The nanobody in this run covered a patch of helix and neighbouring strand on a nucleotidyltransferase domain-containing protein from Candidatus Desantisbacteria. The patch mixed aromatic side chains with charged and polar ones. All complexes were computer predictions, and every effect on binding was estimated from them rather than measured.

The target, possibly one domain of a longer protein: MKLFEEWQDRNEQGAKILKRCKAVLCDIVPNAELILYGSSARGKIDHESDIDILVLVNTLVDWNLTDTIRNAIYDISLEENVVISTIIREKSLWMSPDYCLLPLYQNINREGVMVK

The starting nanobody: QVQLQESGGGLVQAGGSLRLSCAASGRTSDILAMGWFRKAPGKEREFVAAIILRNGSIYYADSVKGRFAFSRDNAKNTVYLQMNSLKPEDTAVYYCVAMVSIFGPVDNEEAYNYWGQGTQVTVSS

Predicted starting complex, target first:
Amino acid sequence: MKLFEEWQDRNEQGAKILKRCKAVLCDIVPNAELILYGSSARGKIDHESDIDILVLVNTLVDWNLTDTIRNAIYDISLEENVVISTIIREKSLWMSPDYCLLPLYQNINREGVMVK
Amino acid sequence: QVQLQESGGGLVQAGGSLRLSCAASGRTSDILAMGWFRKAPGKEREFVAAIILRNGSIYYADSVKGRFAFSRDNAKNTVYLQMNSLKPEDTAVYYCVAMVSIFGPVDNEEAYNYWGQGTQVTVSS
Repeated sequence: MKLFEEWQDRNEQGAKILKRCKAVLCDIVPNAELILYGSSARGKIDHESDIDILVLVNTLVDWNLTDTIRNAIYDISLEENVVISTIIREKSLWMSPDYCLLPLYQNINREGVMVK
Repeated sequence: QVQLQESGGGLVQAGGSLRLSCAASGRTSDILAMGWFRKAPGKEREFVAAIILRNGSIYYADSVKGRFAFSRDNAKNTVYLQMNSLKPEDTAVYYCVAMVSIFGPVDNEEAYNYWGQGTQVTVSS
């Protein structure tokens, strides 16, 4: 994964948005991890394309938690006038052998940016 | 990857009741809809019931309306099918299904990406 501070230096407005997402997520689930991936992680945030984020949590991901997280991120997306696409996973499942073979896992592990 | 575990099938006399359960695990936050299909010997698979998780809308096949009731427990990632007033014609293997990719018609088996192993329901006269 890439360093957030290096990515942030080229993406100041994007880093502001992502830090806001991280703060809200940690209010919902303490120690939530937020990873930027996709085209934004490879370059710079483009207002014409989605901001792709992965949310990793150490608790069970039930349908109540899913709705809570997505509603909170949607509110930020409206206020910041961006589209945020959110994947939510239990960290233990994400780190399991079955997941590490998936193309998405490999792309995130190679190109992802862990938000501080 | 979504795993679906059905339970609650069995043998019951006509007029009786059973409750099927289906617990989802894995990519549960990606599920758009959960449902049930059934396969009786010598018959095509047919739609029974489905729920759209985001808004709670529930759909039933005409043959089960008024007798079957769909419900869910979001904290357990589980859906239930309460089957009342069972008839011999309800005898089938019941499959739990999950839709995770693109919304499609809830009564179209091709719209569902994941299928359980099935649970047998047998209604004796």

Residues are numbered sequentially along each chain, not by an antibody scheme. In each trial, a script made one replacement in the best design so far, called the reference, and the variant was compared with it.

## Trial 1: I31P

I31, in the binder's CDR1 loop, only grazed the target's W63. Replacing it with proline sharply reduced predicted binding, and the starting design remained the reference. The variant had no reliable pose on the target. Proline restricts the backbone and removes its amide hydrogen, so it may have distorted a loop whose preceding residues made much of the interface.

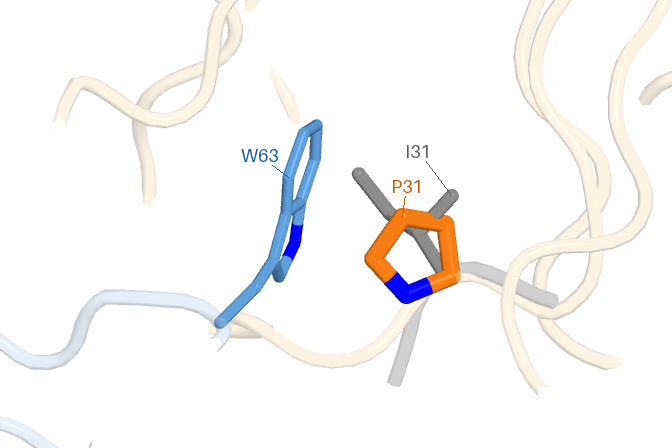
I31P is shown beside target W63, with the old side chain in gray, the new one in orange and target residues in blue. In every panel, a dashed line is a polar contact in that particular model; some don't hold up in repeat predictions, and the text doesn't count them.

## Trial 2: R54H

In CDR2, the binder's R54 made marginal contact with the target's D67. The histidine variant ranked far worse and was dropped. It could not be placed with confidence. Histidine is shorter than arginine and mostly uncharged, which might matter near an aspartate, but so faint a contact did not explain the size of the loss.

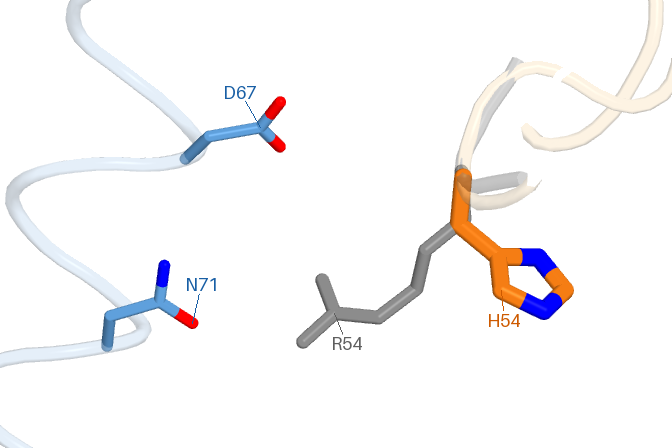
R54H is shown with target residues D67 and N71.

## Trial 3: G26R

G26 lay at the start of the binder's CDR1, just brushing L93 and Y99 of the target. Arginine here was expected to hurt binding badly and was not kept. No convincing complex emerged. Glycine permits backbone angles that other residues find costly, so the loop may have needed that freedom, or simply lacked room for a long side chain.

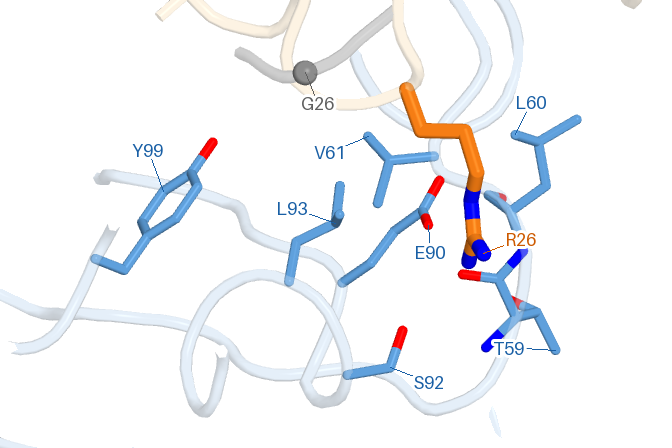
G26R is shown among target residues including V61, L93 and Y99.

## Trial 4: L53Y

The binder's L53, in CDR2, packed against the target's W63. With tyrosine in its place, the design scored far below the reference, which stayed as it was. The variant's position on the target was uncertain. Either the size of the ring or its polar hydroxyl could have been at fault, and this trial alone could not separate them.

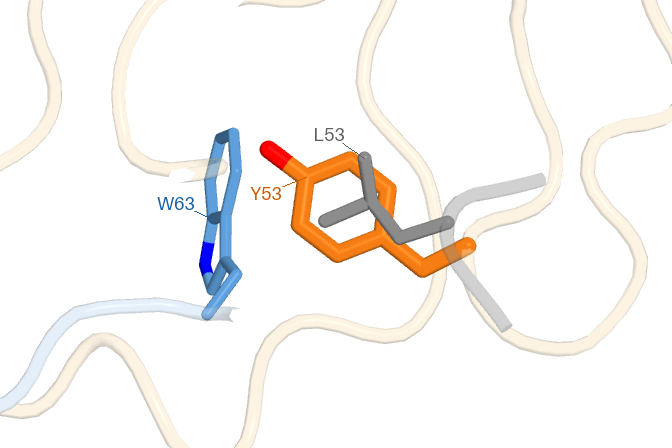
L53Y is shown next to target W63.

## Trial 5: L53F

The same leucine, resting on the target's W63, was next replaced by phenylalanine. Predicted binding improved, and L53F became part of the reference.

F53 still packed on W63, but the nanobody shifted. Binder residues A24 and T28 gained packing against W63, and S29 gained a hydrogen bond to the target's R89. In exchange, T28 lost its hydrogen bond to the backbone of target V61, S29 stopped packing on target T66, and N74 lost its backbone hydrogen bond with W63.

A flat, nonpolar ring plausibly suited the tryptophan better than leucine did, although the gain may have come partly from the shift. Since tyrosine differs from phenylalanine only by a hydroxyl, that group now looked like the likely problem in the previous trial.

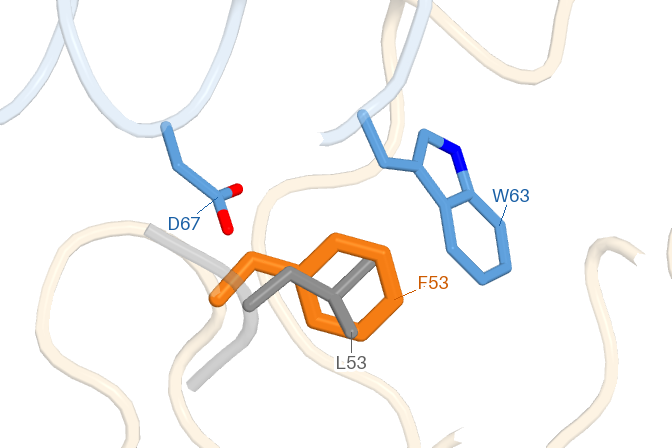
L53F is shown with target residues W63 and D67.

## Trial 6: R54M

In the shifted pose, the binder's R54 lay against R70, N71 and Y74 on the target helix. Changing it to methionine gave a much lower predicted affinity, so arginine stayed. The prediction yielded no dependable pose. Methionine is also long and flexible, which suggested that reach was not enough and that arginine's charged, hydrogen-bonding tip mattered.

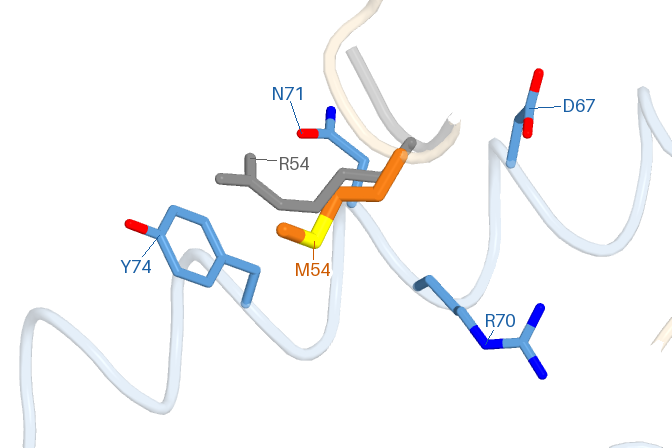
R54M is shown with target residues D67, R70, N71 and Y74.

## Trial 7: R54V

Valine was then tried in place of R54 and its packing on the target's R70, N71 and Y74. This design ranked far below the reference and was set aside. It lacked a credible binding arrangement. A short, branched side chain probably could neither span that stretch of helix nor supply the polar tip that methionine had also lacked.

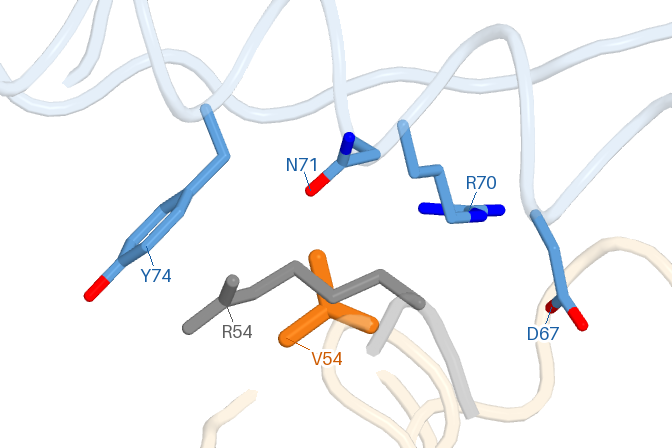
R54V is shown with target residues D67, R70, N71 and Y74.

## Trial 8: F53N

The binder's F53, packed on the target's W63, was replaced by asparagine. Predicted binding fell steeply, and phenylalanine was retained. The model could not settle on a complex. A small polar amide would offer the tryptophan little nonpolar surface, consistent with a site that had accepted leucine and phenylalanine but not tyrosine.

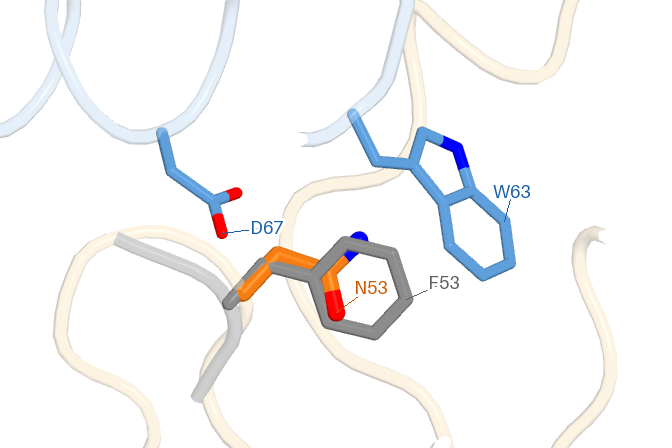
F53N is shown with target residues W63 and D67.

## Trial 9: F53I

Isoleucine was the next replacement for the F53 ring that lay against the target's W63. The variant scored far below the reference and was discarded. It too had no trustworthy pose. Being hydrophobic was apparently not sufficient. Isoleucine has the same atoms as the original leucine but branches closer to the backbone, so its shape may have fitted the loop or the tryptophan poorly.

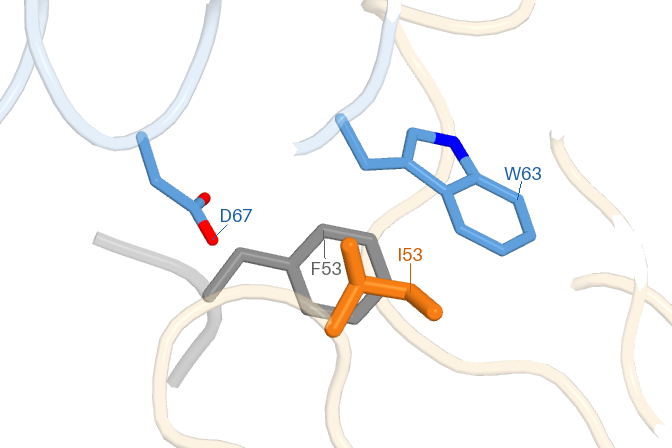
F53I is shown with target residues W63 and D67.

## Trial 10: S29Y

S29, in the binder's CDR1, hydrogen-bonded to the target's R89 and to the backbone of I88, while its own backbone bonded to the target's R70. Tyrosine at this position was expected to hurt binding severely, and the reference was unchanged. No clear pose was found. The serine sat close against the target, where a large ring probably had no room.

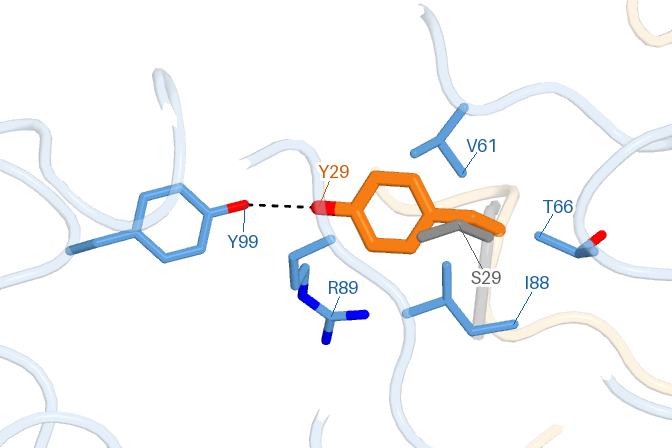
S29Y is shown with target residues V61, T66, I88, R89 and Y99.

## Trial 11: D30Y

Next along CDR1, the binder's D30 formed a salt bridge with the target's R89. Predicted affinity was far lower with tyrosine, so the aspartate remained. The variant could not be positioned reliably. The replacement removed a negative charge near the target's R70 and R89 while adding bulk, and either change could have contributed.

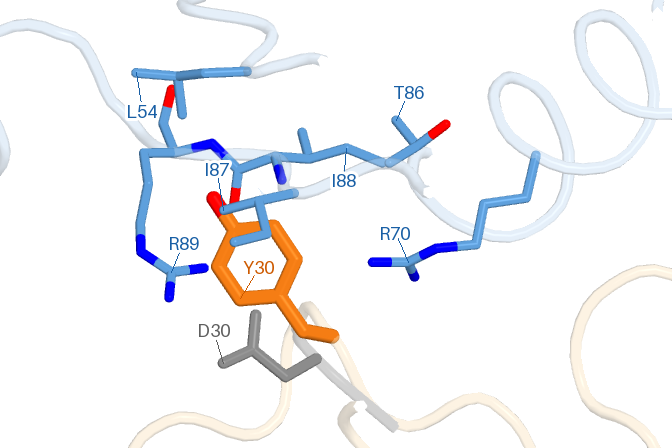
D30Y is shown among target residues including R70, I88 and R89.

## Trial 12: R54S

The binder's R54, still lying along the target's R70, N71 and Y74, was changed to serine. The design ranked much worse and was not carried forward. Its placement was again uncertain. Serine is polar but very short. Together with histidine, methionine and valine, it suggested that the position needed arginine's combination of length and a charged tip.

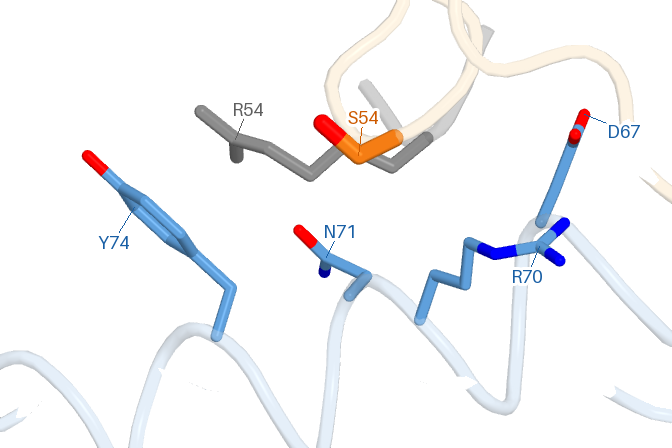
R54S is shown with target residues D67, R70, N71 and Y74.

## Trial 13: S29P

Proline replaced the binder's S29, which had hydrogen bonds to the target's R70, I88 and R89. Predicted binding was greatly reduced, leaving the reference as before. No well-defined complex was obtained. Proline has no hydroxyl and constrains the main chain, so it may have upset the backbone contact with R70 as well as the side-chain interactions.

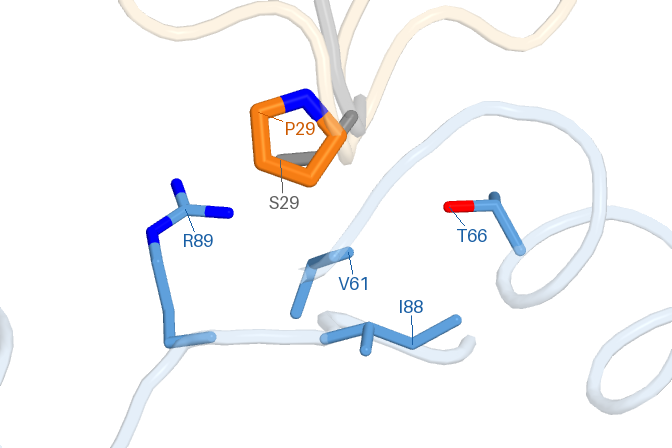
S29P is shown with target residues V61, T66, I88 and R89.

## Trial 14: S29T

Threonine was then put in place of S29, the binder's hydrogen-bonding partner for target R70, I88 and R89. This variant scored above the reference and replaced it, carrying S29T forward with L53F.

T29 kept the backbone hydrogen bond to R70 and packed on the target's V61 and T66, while the bonds to I88 and R89 disappeared. Threonine's extra methyl group probably filled a small space too tight for tyrosine, without proline's backbone constraint. That snug fit seemed to be worth more than the lost hydrogen bonds.

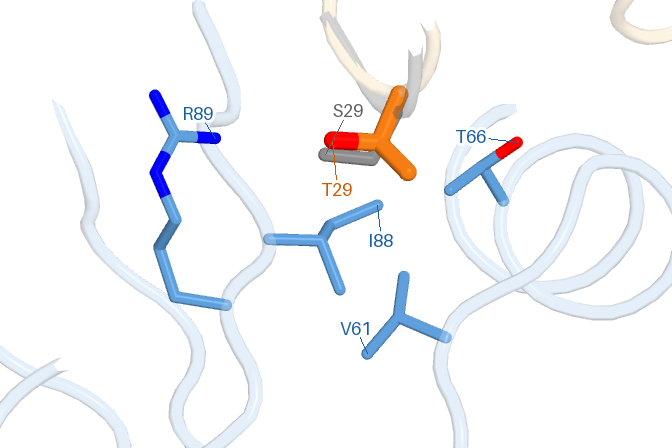
S29T is shown with target residues V61, T66, I88 and R89.

## Trial 15: S101Q

S101, in the binder's CDR3, made only fleeting contact with the target's S85. With glutamine there, predicted binding was essentially unchanged, and the reference was kept. Q101 made no consistent contact with the target, and the binder's R27 lost its packing on target R89. Position 101 appeared too peripheral for a longer polar side chain to add anything.

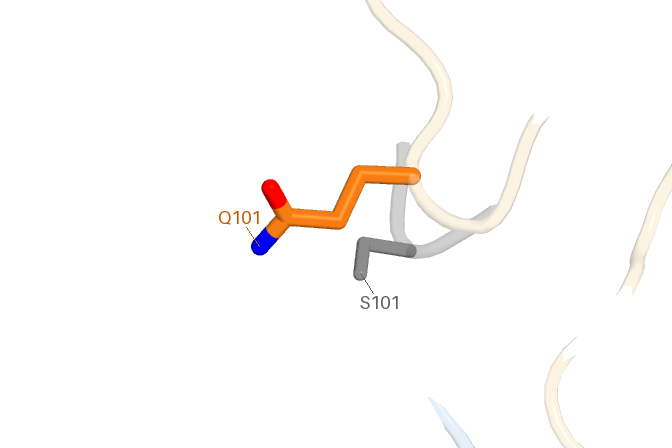
S101Q is shown with no target residue close enough to be drawn.

## What the predictions favored

The best design combined L53F and S29T. It ranked far better than the start, although its predicted interface was only moderately confident.

Its sequence: QVQLQESGGGLVQAGGSLRLSCAASGRTTDILAMGWFRKAPGKEREFVAAIIFRNGSIYYADSVKGRFAFSRDNAKNTVYLQMNSLKPEDTAVYYCVAMVSIFGPVDNEEAYNYWGQGTQVTVSS

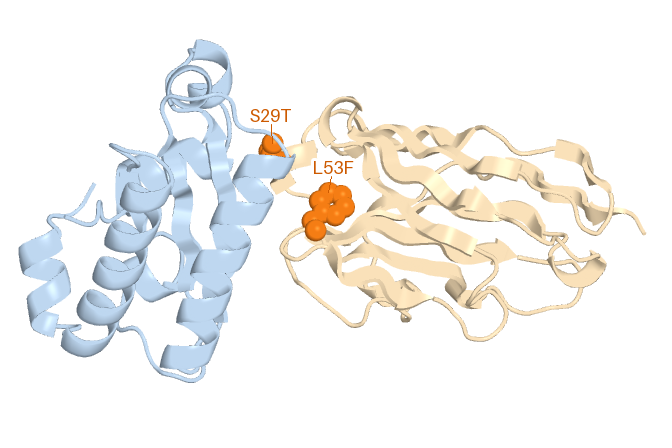
The final complex is shown with the target in pale blue, the binder in pale orange and the side chains that differ from the start as orange spheres.

The modelled interface centred on the target's W63, which was surrounded by binder residues T28 and M34 in CDR1, F53 in CDR2, and A24, R72, N74 and N77 in the framework. Around it, binder L32 packed on target R70, R72 formed a salt bridge with target D67, and N74 and R54 hydrogen-bonded to target N64 and N71, respectively. Most of these binder positions were never varied, so their preferences remained untested.

Among the positions tried, the predictions favored a nonpolar aromatic ring at 53 against W63, and a small threonine at 29 to fit against V61 and T66 while keeping the backbone bond to R70. They also favored keeping aspartate at 30 opposite R89 and arginine at 54 along the helix. They argued against polar side chains or isoleucine at 53, shorter or neutral ones at 54, proline at 29 or 31, and bulky replacements at 26, 29 or 30.